User: The target is a hemoglobin from Cytophagales bacteria. Its site mixes greasy side chains with polar and charged ones, so how can a small helical binder cover the first kind without stranding the second?

Target sequence: MTPDQIRIVKLSWSSYRNVDPALLGEVFYSKLFLEYPSMQSLFKAPIEQQYKKLVEMLNIMVARLDRQAEVLNLIEQLGTRHQQYGVKPEHYFAMGKVLLWTLKSGLGDRWTNEIEMAWMAVYELYATCMMLAK

Starting binder, 77 residues: NKKIKEYEEEIEYLERLEKQAKKKLKELKEELAKAKDPEDKEDIKFKIKLVRIVISLLRKMKRKVRKLLRRAKRASQ

Expert: Covering nonpolar surface is generally favorable, while a buried polar group needs a partner. The binder meets the site mainly with its second helix. Every structure and binding outcome here is a computed prediction, not an experimental measurement. Mutations are always in the binder, and each round is compared with the parent sequence, the best design so far.

User: Suppose L17F+K49R+L50A were present. L17 has no steady target contact, K49 hydrogen-bonds to the backbone of target G106, and L50 rests on target V19 and L23. Would this be a poorer binder?

Expert: Yes, a far poorer one is predicted, with no reliable pose. Alanine may leave a hollow over V19 and L23, but the three effects cannot be separated.

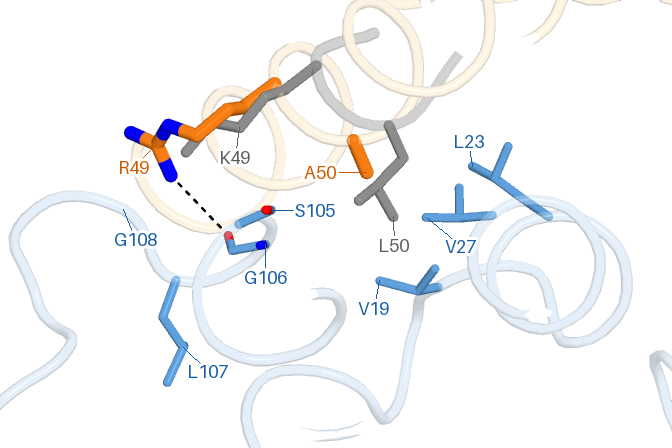
K49R and L50A near target V19, L23 and G106, with old side chains gray, new ones orange and target residues blue. In every panel, a dashed line is a polar contact in that particular model; only those that persist from model to model count as bonds in the text.

User: Is L50A+K60R+M61P expected to enhance or reduce affinity? Besides L50's contacts, K60 touches target L34, and M61 touches target S30 and L34.

Expert: It is expected to reduce it sharply, and the binder cannot be placed with confidence. L50A recurs, but proline within a helix could be damaging by itself.

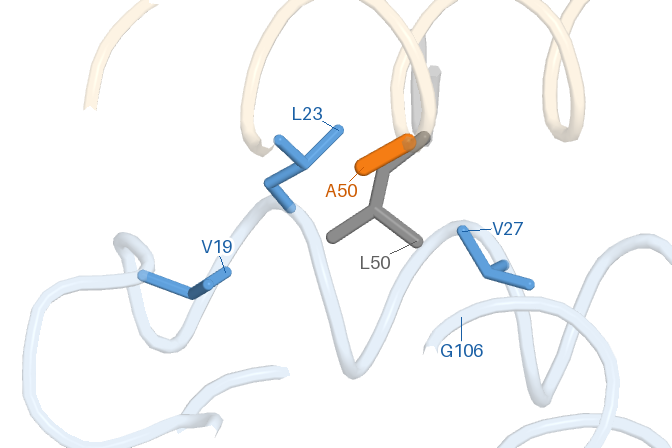
L50A, overlaid on the parent's pose, beside target V19, L23 and V27.

User: Would L50R alone, replacing the leucine on target V19 and L23, disrupt binding?

Expert: Yes, predicted binding is severely disrupted, leaving no dependable pose. This nonpolar patch probably cannot compensate for burying arginine's charge. The starting design remains the parent.

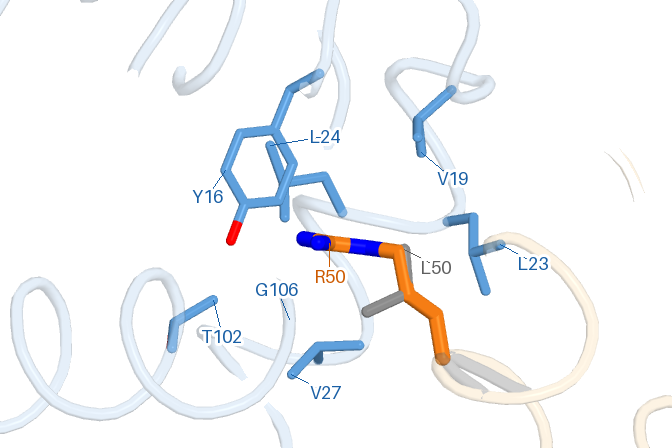
L50R, overlaid on the parent's pose, among target Y16, V19, L23 and V27.

User: Suppose we have K34A+I53M+K60G. Binder K34 makes no steady contact, I53 lies against target W101 and S105, and K60 against target L34. Is binding poorer?

Expert: Yes, it is predicted to be poorer. M53 keeps both neighbors and binder K49 gains a hydrogen bond to the target's S105 backbone, but G60 hardly reaches L34. Glycine may cost both packing and helix stability, though its share is unknown.

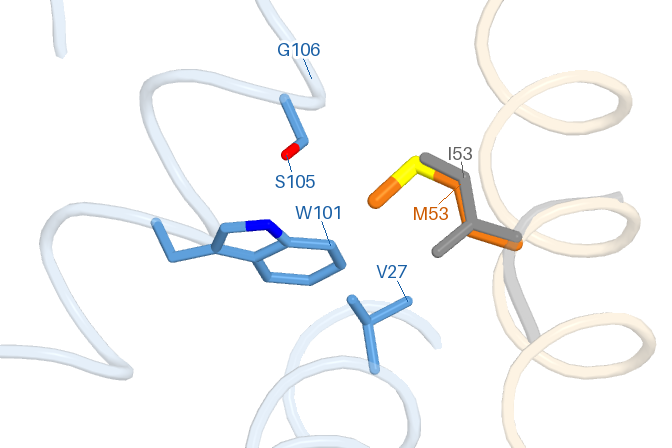
I53M beside target W101 and S105.

User: Binder K47 only grazes target N18 and L23. Is K47S expected to enhance or reduce affinity?

Expert: It is expected to enhance it, so K47S enters the parent sequence. S47 just brushes L23, while binder K24 gains a salt bridge with target D20. Removing a long, charged side chain from the rim may let the binder settle more comfortably.

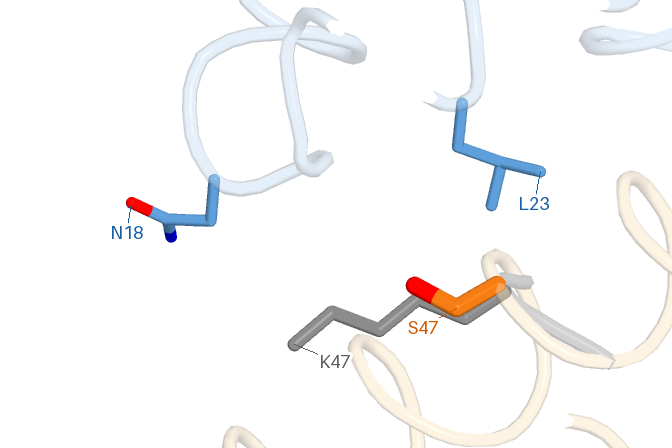
K47S near target N18 and L23.

User: Would K60F, at the lysine lying on target L34, disrupt binding?

Expert: Yes, drastically in the prediction, and no trustworthy pose emerges. Phenylalanine beside leucine sounds compatible, but this spot may need lysine's flexible stem and water-friendly tip.

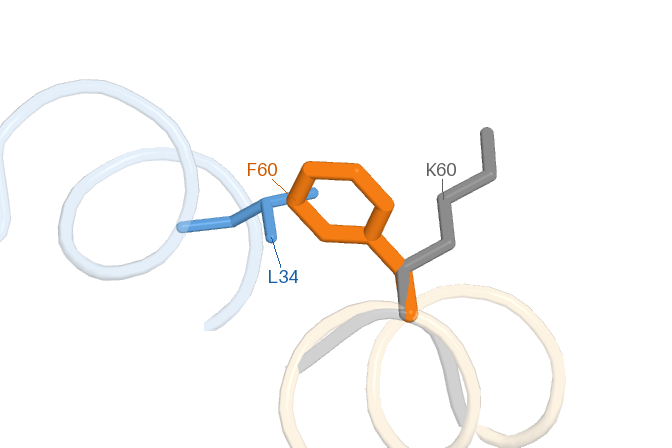
K60F, overlaid on the parent's pose, next to target L34.

User: Suppose D43G+I53A+L57V were present. D43 hydrogen-bonds to target N18, I53 touches target W101 and S105, and L57 touches target S30, K31 and W101. A poorer binder?

Expert: Yes, much poorer by prediction. G43 loses its hydrogen bond, A53 keeps only W101, and V57 loses S30. The pose shifts: binder E42 pairs with target R110, but binder Y13, K24 and K49 lose their bonds to target E48, D20 and G106. Shrinking three contact residues together probably removes too much support.

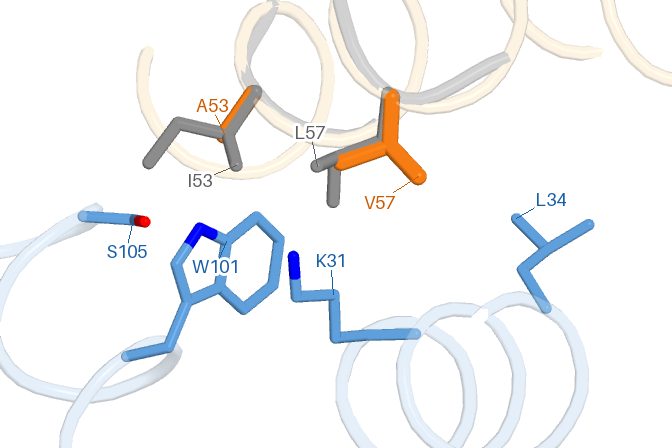
L57V and I53A near target K31, L34, W101 and S105, with the parent overlaid on the new pose.

User: Binder K3, in the first helix, has no steady target contact. Is K3L expected to enhance or reduce affinity?

Expert: It is expected to do neither. L3 also stays clear of the target, presumably leaving the interface alone, and the parent keeps K3.

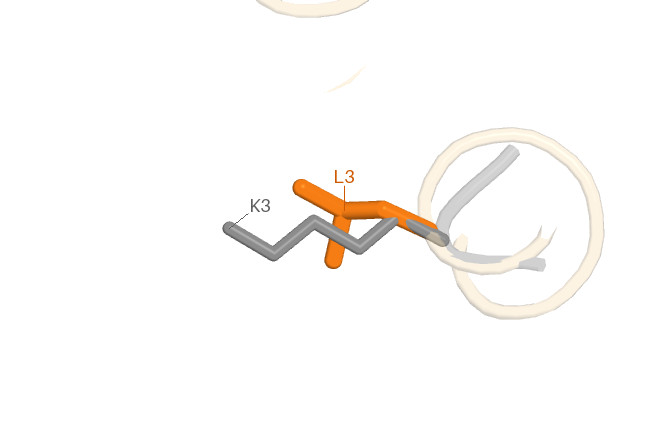
K3L, with no target residue near enough to draw.

User: Would L57M disrupt binding? The leucine sits against target S30, K31 and W101.

Expert: Yes, predicted binding falls steeply. M57 keeps those neighbors and adds target L34, while the salt bridge from binder K24 to target D20 disappears. These contacts do not readily explain so large a loss.

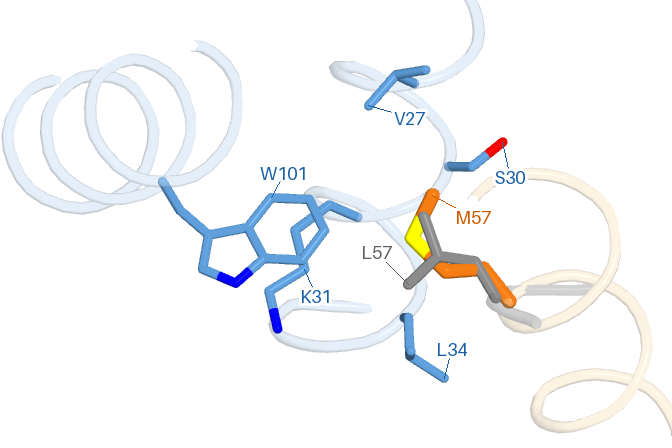
L57M among target S30, K31, L34 and W101.

User: Suppose the mutations are F46M+L50F+K64R. F46 covers target Y16, V19 and G106, L50 touches target V19, L23 and V27, and K64 hydrogen-bonds to the backbone of target L34. Is this a poorer binder?

Expert: No, it is modelled as about as good as before, and the parent is unchanged. M46 touches target S15, Y16 and V19, F50 extends to target Y16, L24 and G106, and R64 keeps the backbone bond. Gains may offset losses, since the K24 salt bridge goes, as do the contacts of binder I53 with target S105 and binder L57 with target W101.

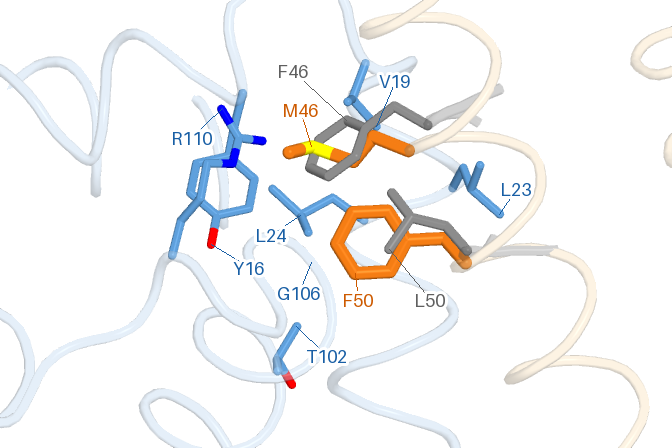
L50F and F46M against target Y16, V19, L23, L24 and G106.

User: Is F46K, replacing the ring over target Y16, V19 and G106, expected to enhance or reduce affinity?

Expert: A large reduction is expected, with no convincing pose. Methionine is tolerated here in combination, so the likely problem is putting a charge on a nonpolar patch.

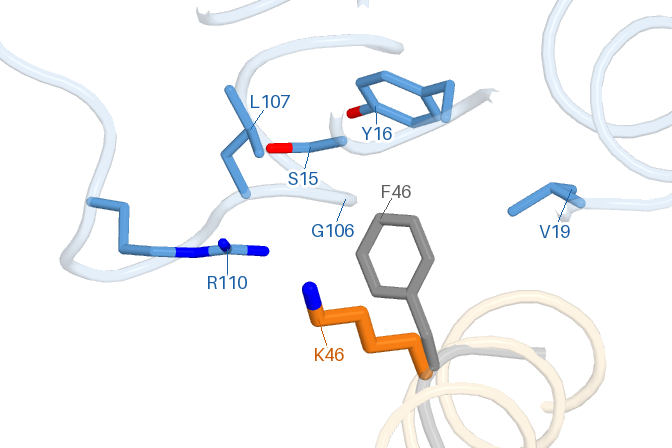
F46K, overlaid on the parent's pose, near target Y16, V19 and G106.

User: Binder V54 nestles against target E26 and V27. Would V54E disrupt binding?

Expert: Yes, badly, according to the prediction. The binder adopts a different pose, where E54 touches target F93 and forms a salt bridge with target K97. In the original pose, glutamate would probably be repelled by E26 and poorly suited to V27.

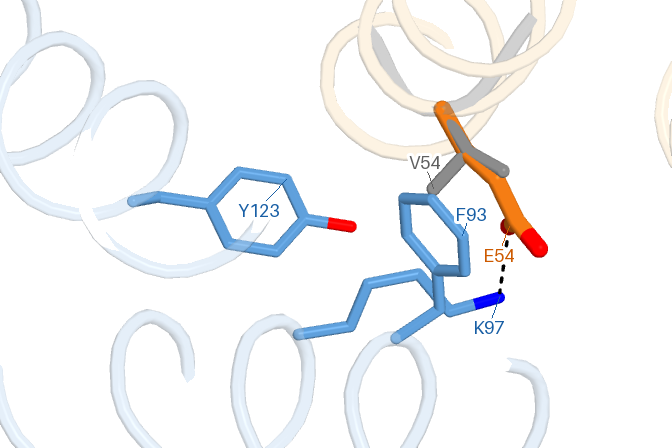
V54E near target F93, K97 and Y123, with the parent overlaid on the new pose.

User: Suppose I53D replaced the isoleucine on target W101 and S105. Would the binder be poorer?

Expert: Yes, far poorer in the model, which finds no secure placement. Aspartate likely pays heavily to shed water against the tryptophan ring.

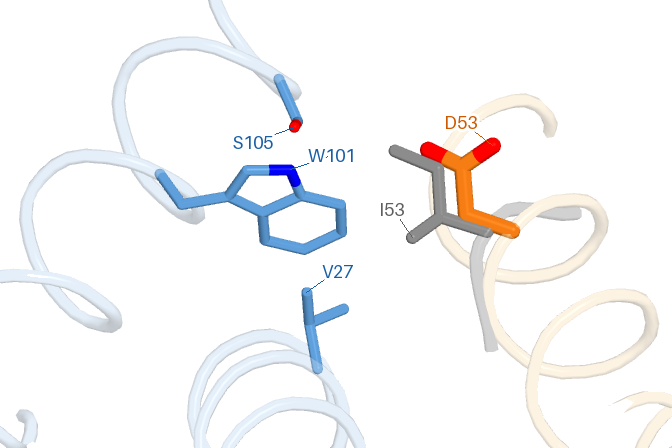
I53D, overlaid on the parent's pose, beside target V27, W101 and S105.

User: Is V54L, again at the valine against target E26 and V27, expected to enhance or reduce affinity?

Expert: It is expected to enhance it, and V54L joins K47S in the parent. L54 keeps both neighbors, while binder F46 gains target L107 and binder L57 gains target V27. Leucine favors helices more than valine does and may improve the fit nearby.

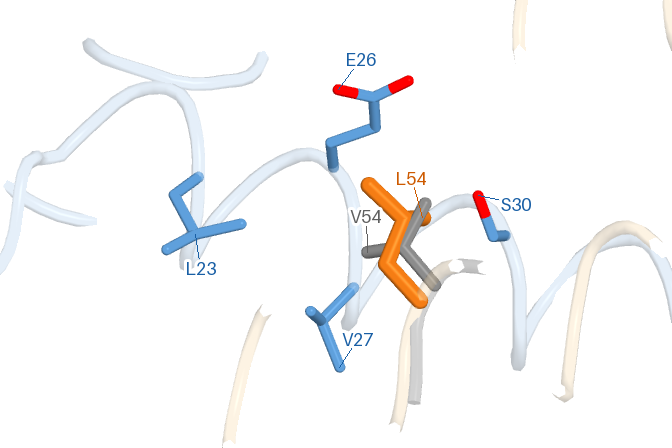
V54L near target L23, E26, V27 and S30.

User: Would L57N disrupt binding? L57 now contacts target V27, S30, K31 and W101.

Expert: No, predicted binding looks undisturbed, and the parent stays as it is. N57 touches only S30 but hydrogen-bonds to it, while binder L54 loses V27. The new bond plausibly makes up for the lost packing.

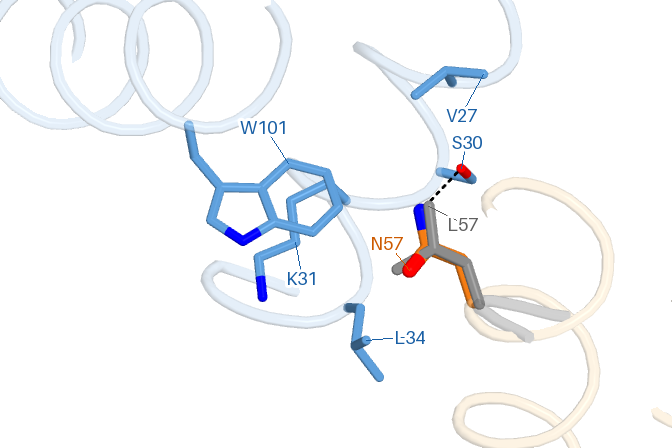
L57N among target V27, S30, K31 and W101.

User: Suppose L57N+L58Y+M61Q were present. L57 has those same contacts, L58 only skims target S30, and M61 rests on target S30 and L34. Would this be a poorer binder?

Expert: No, a better one is predicted, and all three carry forward. N57 hydrogen-bonds to S30. Y58 lies against target E26 and S30 and hydrogen-bonds to E26. Q61 bonds to the S30 backbone and still touches L34, though binder F46 loses target L107.

This stretch seems to reward partners for its polar groups. Since L57N alone is neutral, the gain presumably needs Y58, Q61 or both.

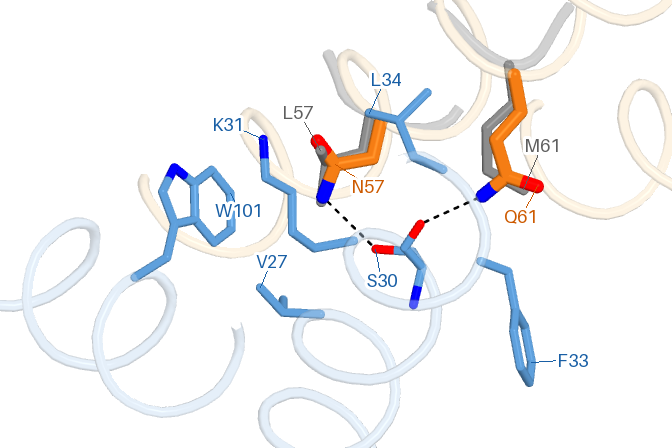
L57N and M61Q near target S30, K31, F33 and L34.

User: Binder L54 touches target E26 and V27. Is returning to valine with L54V expected to enhance or reduce affinity?

Expert: Neither is expected, so the parent keeps leucine. V54 holds the same neighbors, binder L50 gains target V27, and binder Q61 gains target F33. Leucine's earlier advantage appears to depend on its surroundings, perhaps fading once the nearby hydrogen bonds help seat the helix.

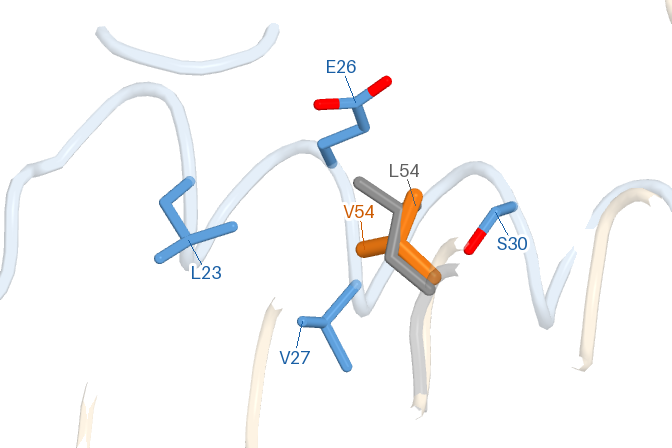
L54V near target L23, E26, V27 and S30.

User: Which design is best overall, and what does this target want?

Expert: The best carries K47S+V54L+L57N+L58Y+M61Q. It is predicted to bind far better than the starting design, with a confidently modelled interface.

Final sequence: NKKIKEYEEEIEYLERLEKQAKKKLKELKEELAKAKDPEDKEDIKFSIKLVRILISNYRKQKRKVRKLLRRAKRASQ

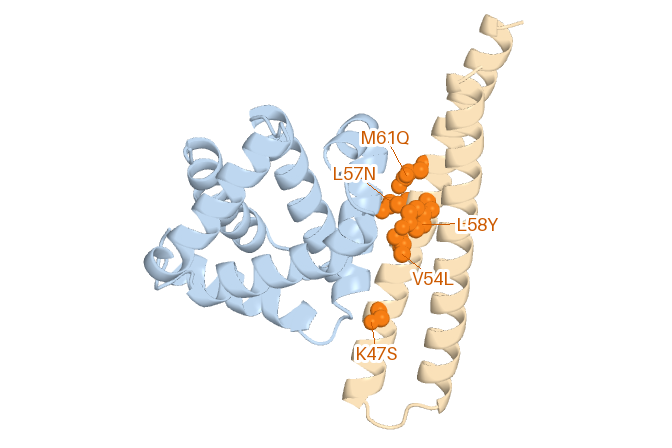
The final complex, with the target pale blue, the binder pale orange and side chains that differ from the start as orange spheres.

The predictions favor a nonpolar center along the binder's second helix. F46 and L50 cover target Y16, V19 and L23, V51 adds to the cover on L23, I53 meets target W101, and leucine or valine at 54 meets target V27. Small serine is preferred to lysine at rim position 47.

Farther along, they favor neutral hydrogen-bonding side chains as a set: N57 and Q61 for target S30, and Y58 for target E26. At the edges, binder Y13 and D43 bond to target E48 and N18, K49 and K64 bond to the target backbone at G106 and L34, and K60 lies along L34.

They argue against charges at binder positions 46, 50, 53 and 54, methionine at 57 and phenylalanine at 60. Combinations that shrink contact residues or put glycine or proline into the binding helix are also disfavored, though the individual costs remain unresolved.